User: What is the target?

Model: It is a phage DNA packaging protein from Eubacteriales, possibly just one domain.

User: And where does this 81-residue minibinder sit on it?
Target: MAEISAELINSAKGWLRIGSRDEEIRQVVEACLMDLLIGGVVKVDPEDPLIQQALKLYLKSQFGYDSNAETFGQAYEHLKAALALCGDYNRR
Starting binder: SSSFRAEDARVEVDGKSLIARMLNEDGEFVEIVSGELNESNSKLVDKDGDVFYFEVKNDTVLFIFVDDETGKVYAALLEKQ

Model: Its strands lie across the target's helices, around L50, H78 and L79, and reach the loop from C86 to Y89. Every structure and outcome here is a model's prediction, not a laboratory measurement.

User: Take K57Q, D67S and Y74F. Binder K57 sits in a loop near the target's similarly charged R91; the other two make no lasting contact. Is this variant predicted to outperform the start?

Model: Yes, by far, so it becomes the running best. Of the new residues, only S67 reaches the target, grazing Q53. The binder resettles, its K43 forming a salt bridge with target D48, and its V45 and V51 meeting P49. Relieved repulsion may help, but no mutation is isolated.

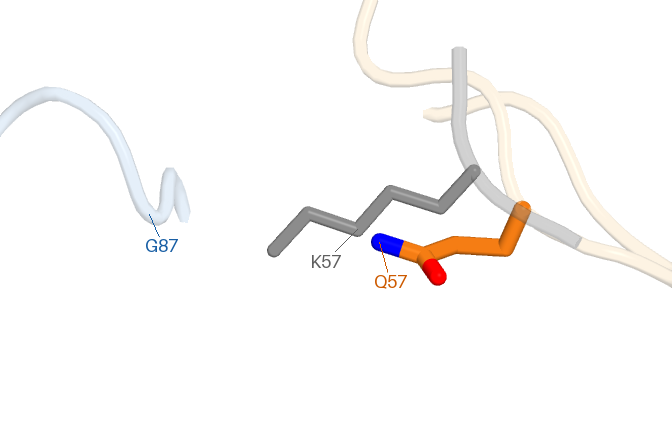
K57Q near target G87, with the old side chain gray, the new orange and the target blue. In every panel, a dashed line is a polar contact in that particular model; only those that persist from model to model count as bonds in the text.

User: Next, K43R with I64S. Binder K43 contacts target D48, P49 and Y89, while I64 rests against A82. Do they reduce predicted affinity?

Model: Yes, sharply, and no reliable complex emerges. Serine may leave a hydrophobic gap, but either mutation could be responsible.

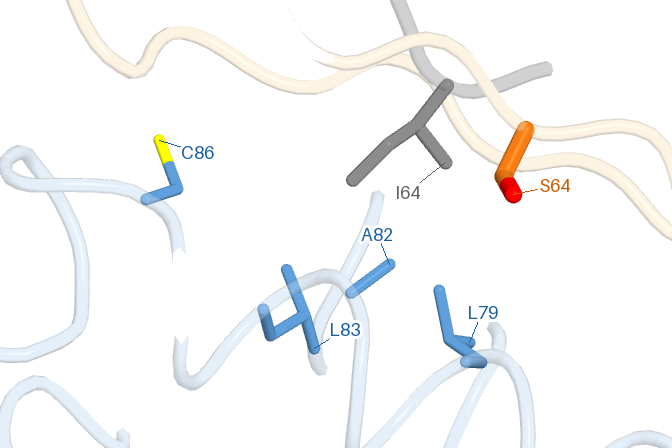
I64S beside target L79, A82, L83 and C86.

User: The binder's strand residue A75 grazes target H78 and A82. Is A75S expected to bind more tightly than the running best?

Model: Yes, more tightly, and it is carried forward. The small hydroxyl hydrogen-bonds to H78, which likely explains the gain.

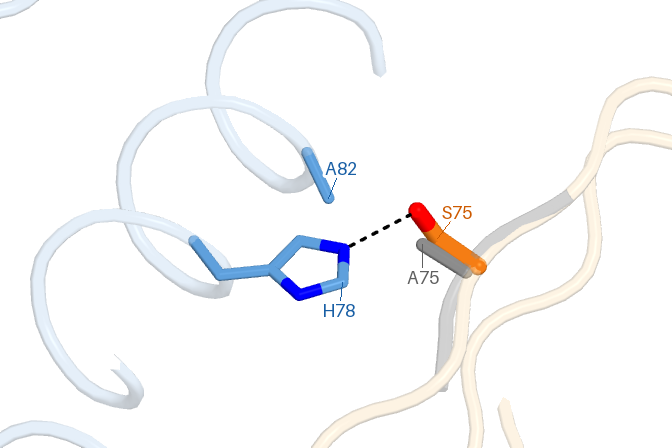
A75S with target H78 and A82.

User: What about K43I, L62V and D68K? Binder K43 pairs with target D48, L62 lies against L85 and C86, and loop residue D68 bonds to Q53 and K56. Is this predicted to outperform the running best?

Model: No, it underperforms badly, with no dependable placement. Both salt bridges become impossible, and lysine might repel target K56, though the causes are entangled.

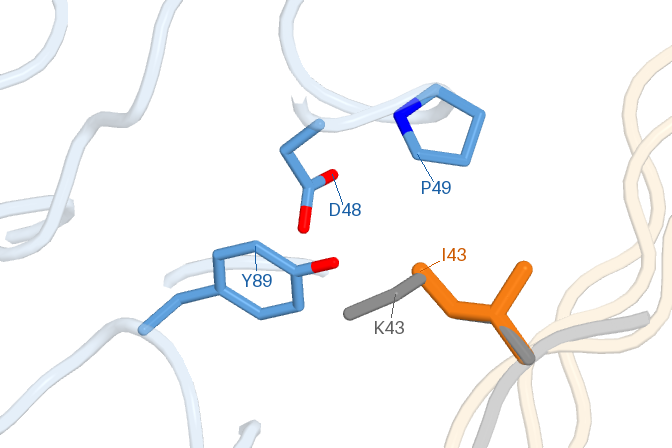
K43I overlaid on the earlier pose, by target D48, P49 and Y89.

User: Binder Y53 nestles among target L50, C86, D88 and Y89, and D68 pairs with K56. Do Y53W and D68N reduce modelled affinity?

Model: Yes, greatly, leaving the binding geometry uncertain. Tryptophan may be too bulky, or neutral asparagine may miss the attraction to K56.

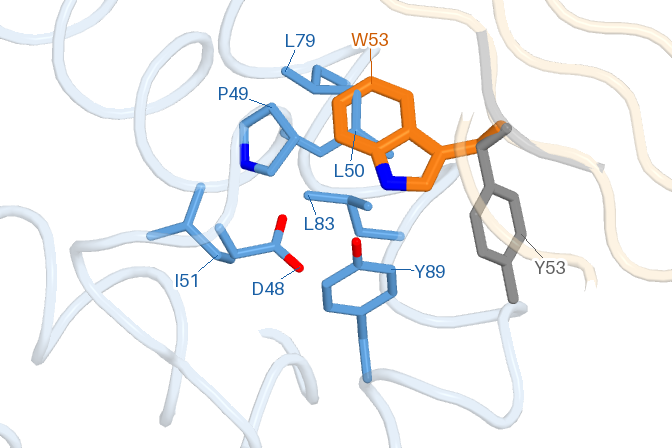
Y53W overlaid on the earlier pose, near target L50, L83 and Y89.

User: Consider E55I, F74L and S75T. Binder E55 hydrogen-bonds to target G87's backbone, F74 brushes H78, and S75 bonds to it. Is tighter binding predicted?

Model: No, much looser. I55 meets target L50, C86, D88 and Y89, T75 keeps the H78 bond, and L74 loses touch. The binder moves, giving up its D48 and P49 contacts, which perhaps outweighs the new packing.

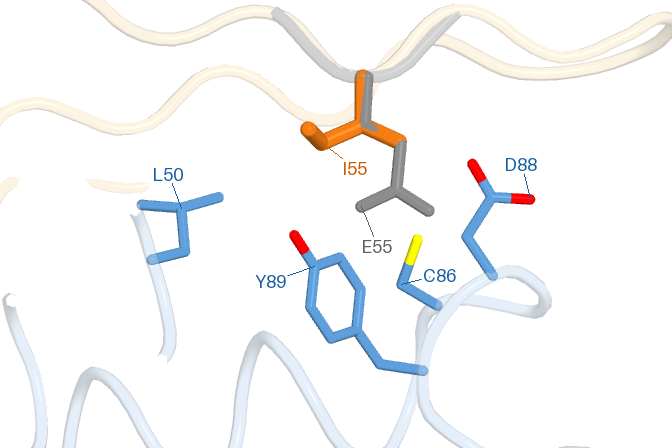
E55I by target L50, C86, D88 and Y89, with the old binder overlaid on the new pose.

User: Y53G and E55S change the strand residues that contact target L50 and the C86 to Y89 loop. Should this variant outperform the running best?

Model: No, it is predicted to fall far short. G53 only skims L50, and S55 touches C86 without bonding to G87. Shrinking both probably hollows out this patch.

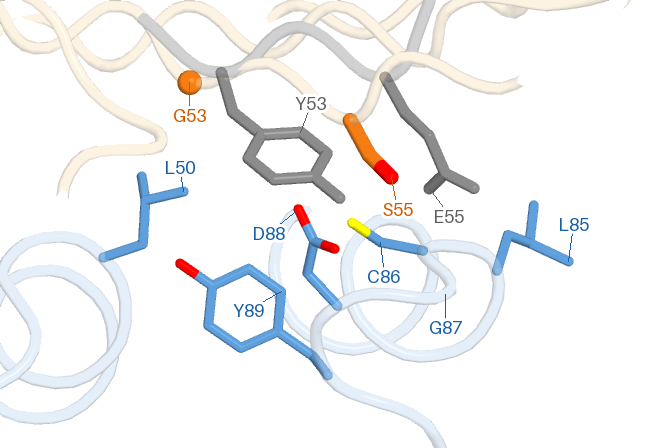
Y53G and E55S facing target L50 and the L85 to Y89 stretch.

User: Binder L62 contacts target L85 and C86, and V73 contacts A75, H78 and L79. Do L62P and V73I reduce computed affinity?

Model: Yes, steeply. I73 keeps the same partners, while P62 retains only C86. Proline lacks a backbone NH and may disrupt the strand, though its effect is not isolated.

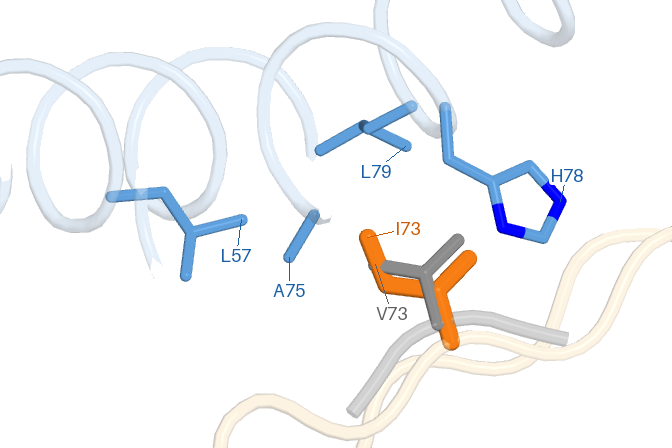
V73I against target L57, A75, H78 and L79.

User: Now S42H, V51L and T70F. Binder S42 hydrogen-bonds to target D88, V51 covers P49 and L50, and loop residue T70 grazes F72. Is the variant expected to bind more tightly?

Model: No, far less tightly. The partners mostly persist, but binder V45 leaves P49 and D68 loses its backbone bond to K56. The larger side chains may disturb the fit.

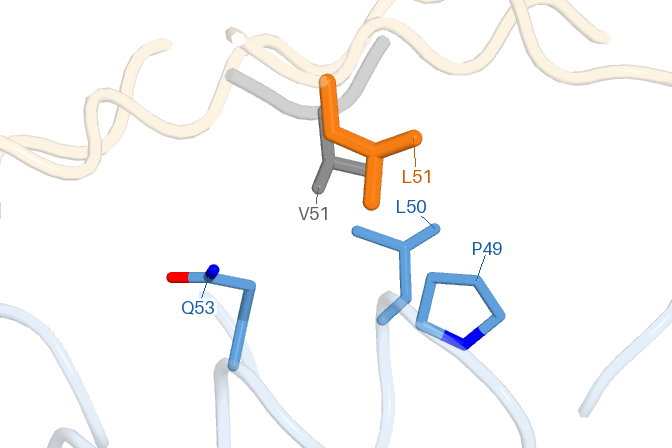
V51L near target P49, L50 and Q53.

User: And K43R alone, replacing the strand lysine that contacts target D48, P49 and Y89? Is it predicted to outperform the running best?

Model: No, it underperforms heavily. Arginine keeps all those interactions, so the contacts do not explain the drop. Matching the charge is evidently insufficient.

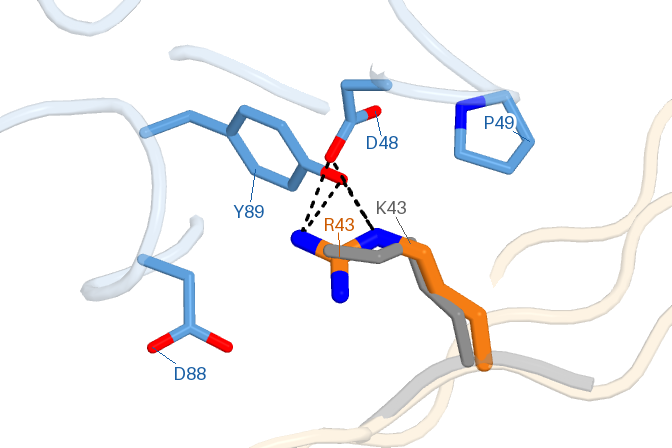
K43R with target D48, P49, D88 and Y89.

User: Binder V73, F74 and S75 all touch target H78, with V73 also against A75 and L79. Do V73M, F74Y and S75N reduce predicted affinity?

Model: Yes, severely, and the model cannot place the binder with confidence. Longer side chains might crowd the helix.

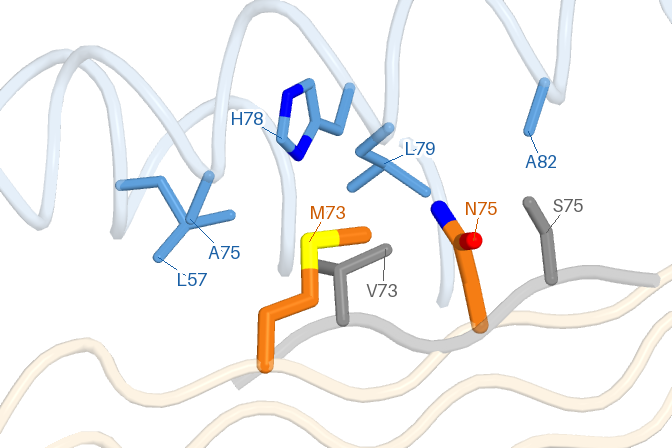
V73M and S75N along target A75, H78, L79 and A82.

User: Binder strand residues D46 and E79 have no persistent target contact. With D46K and E79I, is binding expected to be tighter?

Model: Yes, plainly tighter, making this the running best. K46 brushes target P49, and I79 makes no stable contact. Binder S40 now bonds to D88 and L44 meets P49 and L50, while the K43 salt bridge and V45 contact disappear. The benefit may be indirect, and neither mutation earns sole credit.

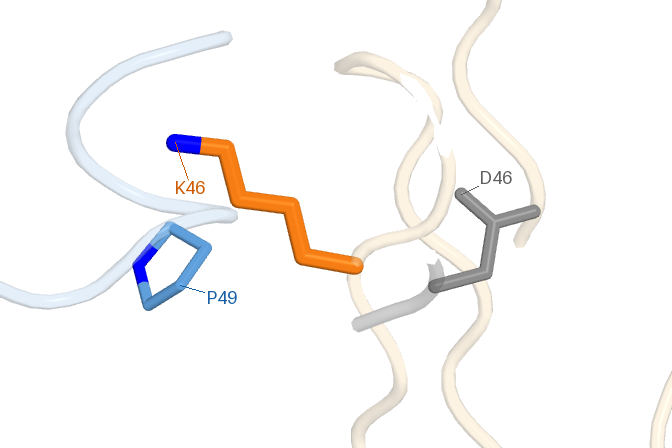
D46K near target P49, with the old binder overlaid on the new pose.

User: Take S42P, L44E and T70P. Binder S42 bonds to target D88, L44 covers P49 and L50, and T70 skims F72. Is this modelled to outperform the running best?

Model: No, it does far worse, without a trustworthy docking position. Plausible causes include the lost hydroxyl, charge on a hydrophobic patch and proline strain.

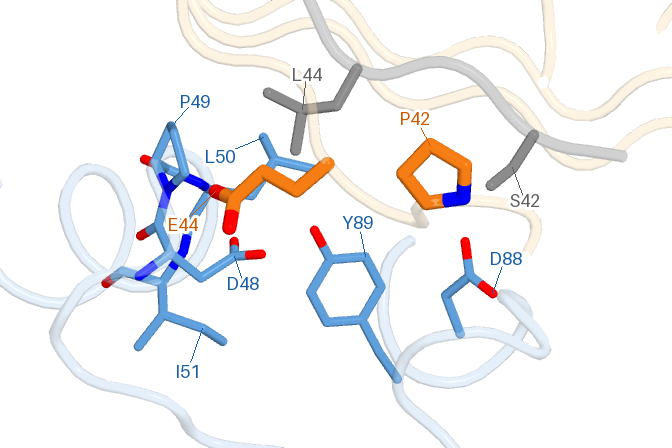
L44E and S42P overlaid on the earlier pose, near target P49, L50 and D88.

User: Does I64Y, changing the binder strand residue against target A82, reduce predicted affinity?

Model: Yes, drastically, with no credible complex. This mutation stands alone, so the ring probably does not fit. Together with the serine variant, it suggests a need for moderate hydrophobic bulk.

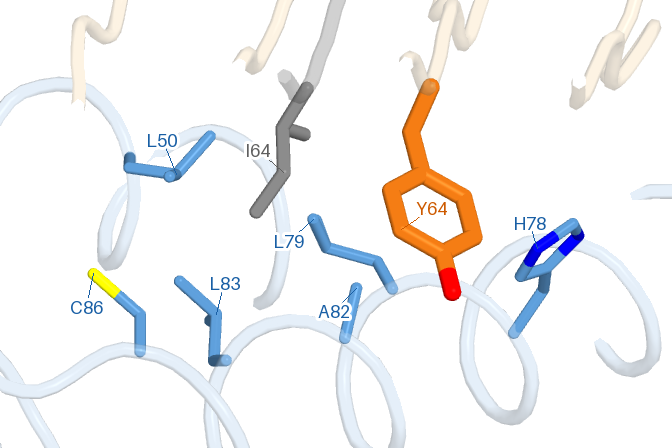
I64Y amid target L50, L79, A82, L83 and C86.

User: Binder L62 rests on target L85 and C86. Is L62M predicted to bind more tightly?

Model: No, about as tightly, so leucine stays. Methionine keeps C86 and trades L85 for A82, apparently an even exchange for a flexible hydrophobic chain.

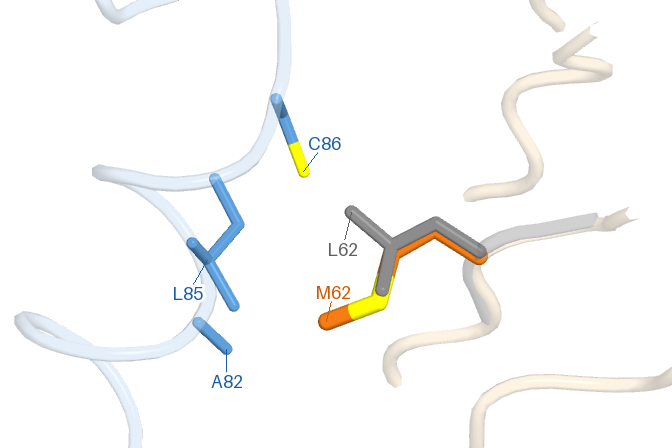
L62M beside target A82, L85 and C86.

User: Binder L23 lies on a strand with no regular target contact. Is L23K expected to outperform the running best?

Model: No, they perform alike, and it is not kept. Lysine also stays clear of the target, which likely explains the tie.

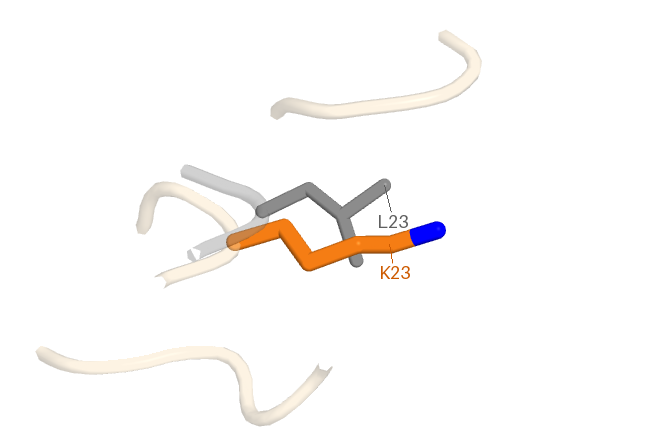
L23K, with no target residue close enough to draw.

User: Which design is best overall?

Model: The one carrying K57Q, D67S, Y74F, A75S, D46K and E79I. It has a confidently modelled interface and is predicted to bind far better than the start.
Final binder: SSSFRAEDARVEVDGKSLIARMLNEDGEFVEIVSGELNESNSKLVKKDGDVFYFEVQNDTVLFIFVSDETGKVFSALLIKQ

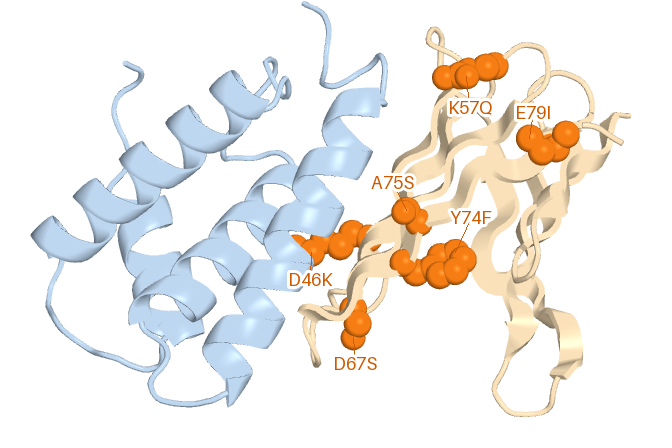
The final complex, target pale blue and binder pale orange, with changed side chains as orange spheres.

User: What does this target want from a binder?

Model: The predictions favor a fitted hydrophobic strand surface. Binder L44 and V51 cover target P49 and L50, and Y53 spans L50 and the C86 to Y89 loop. Binder I64 sits against A82, V66 and V73 against L79, and leucine or methionine at 62 against C86.

Polar groups complete it: binder S40, S42 and Y53 bond to target D88, E55 to G87's backbone, and small S75 to H78, while acidic D68 pairs with K56.

The predictions argue against tyrosine at binder position 64 and, at least while the D48 salt bridge is present, arginine at 43. Less certainly, since these mutations come in groups, they discourage strand prolines, charge at 44, resizing Y53 and losing the acid at 55 or 68.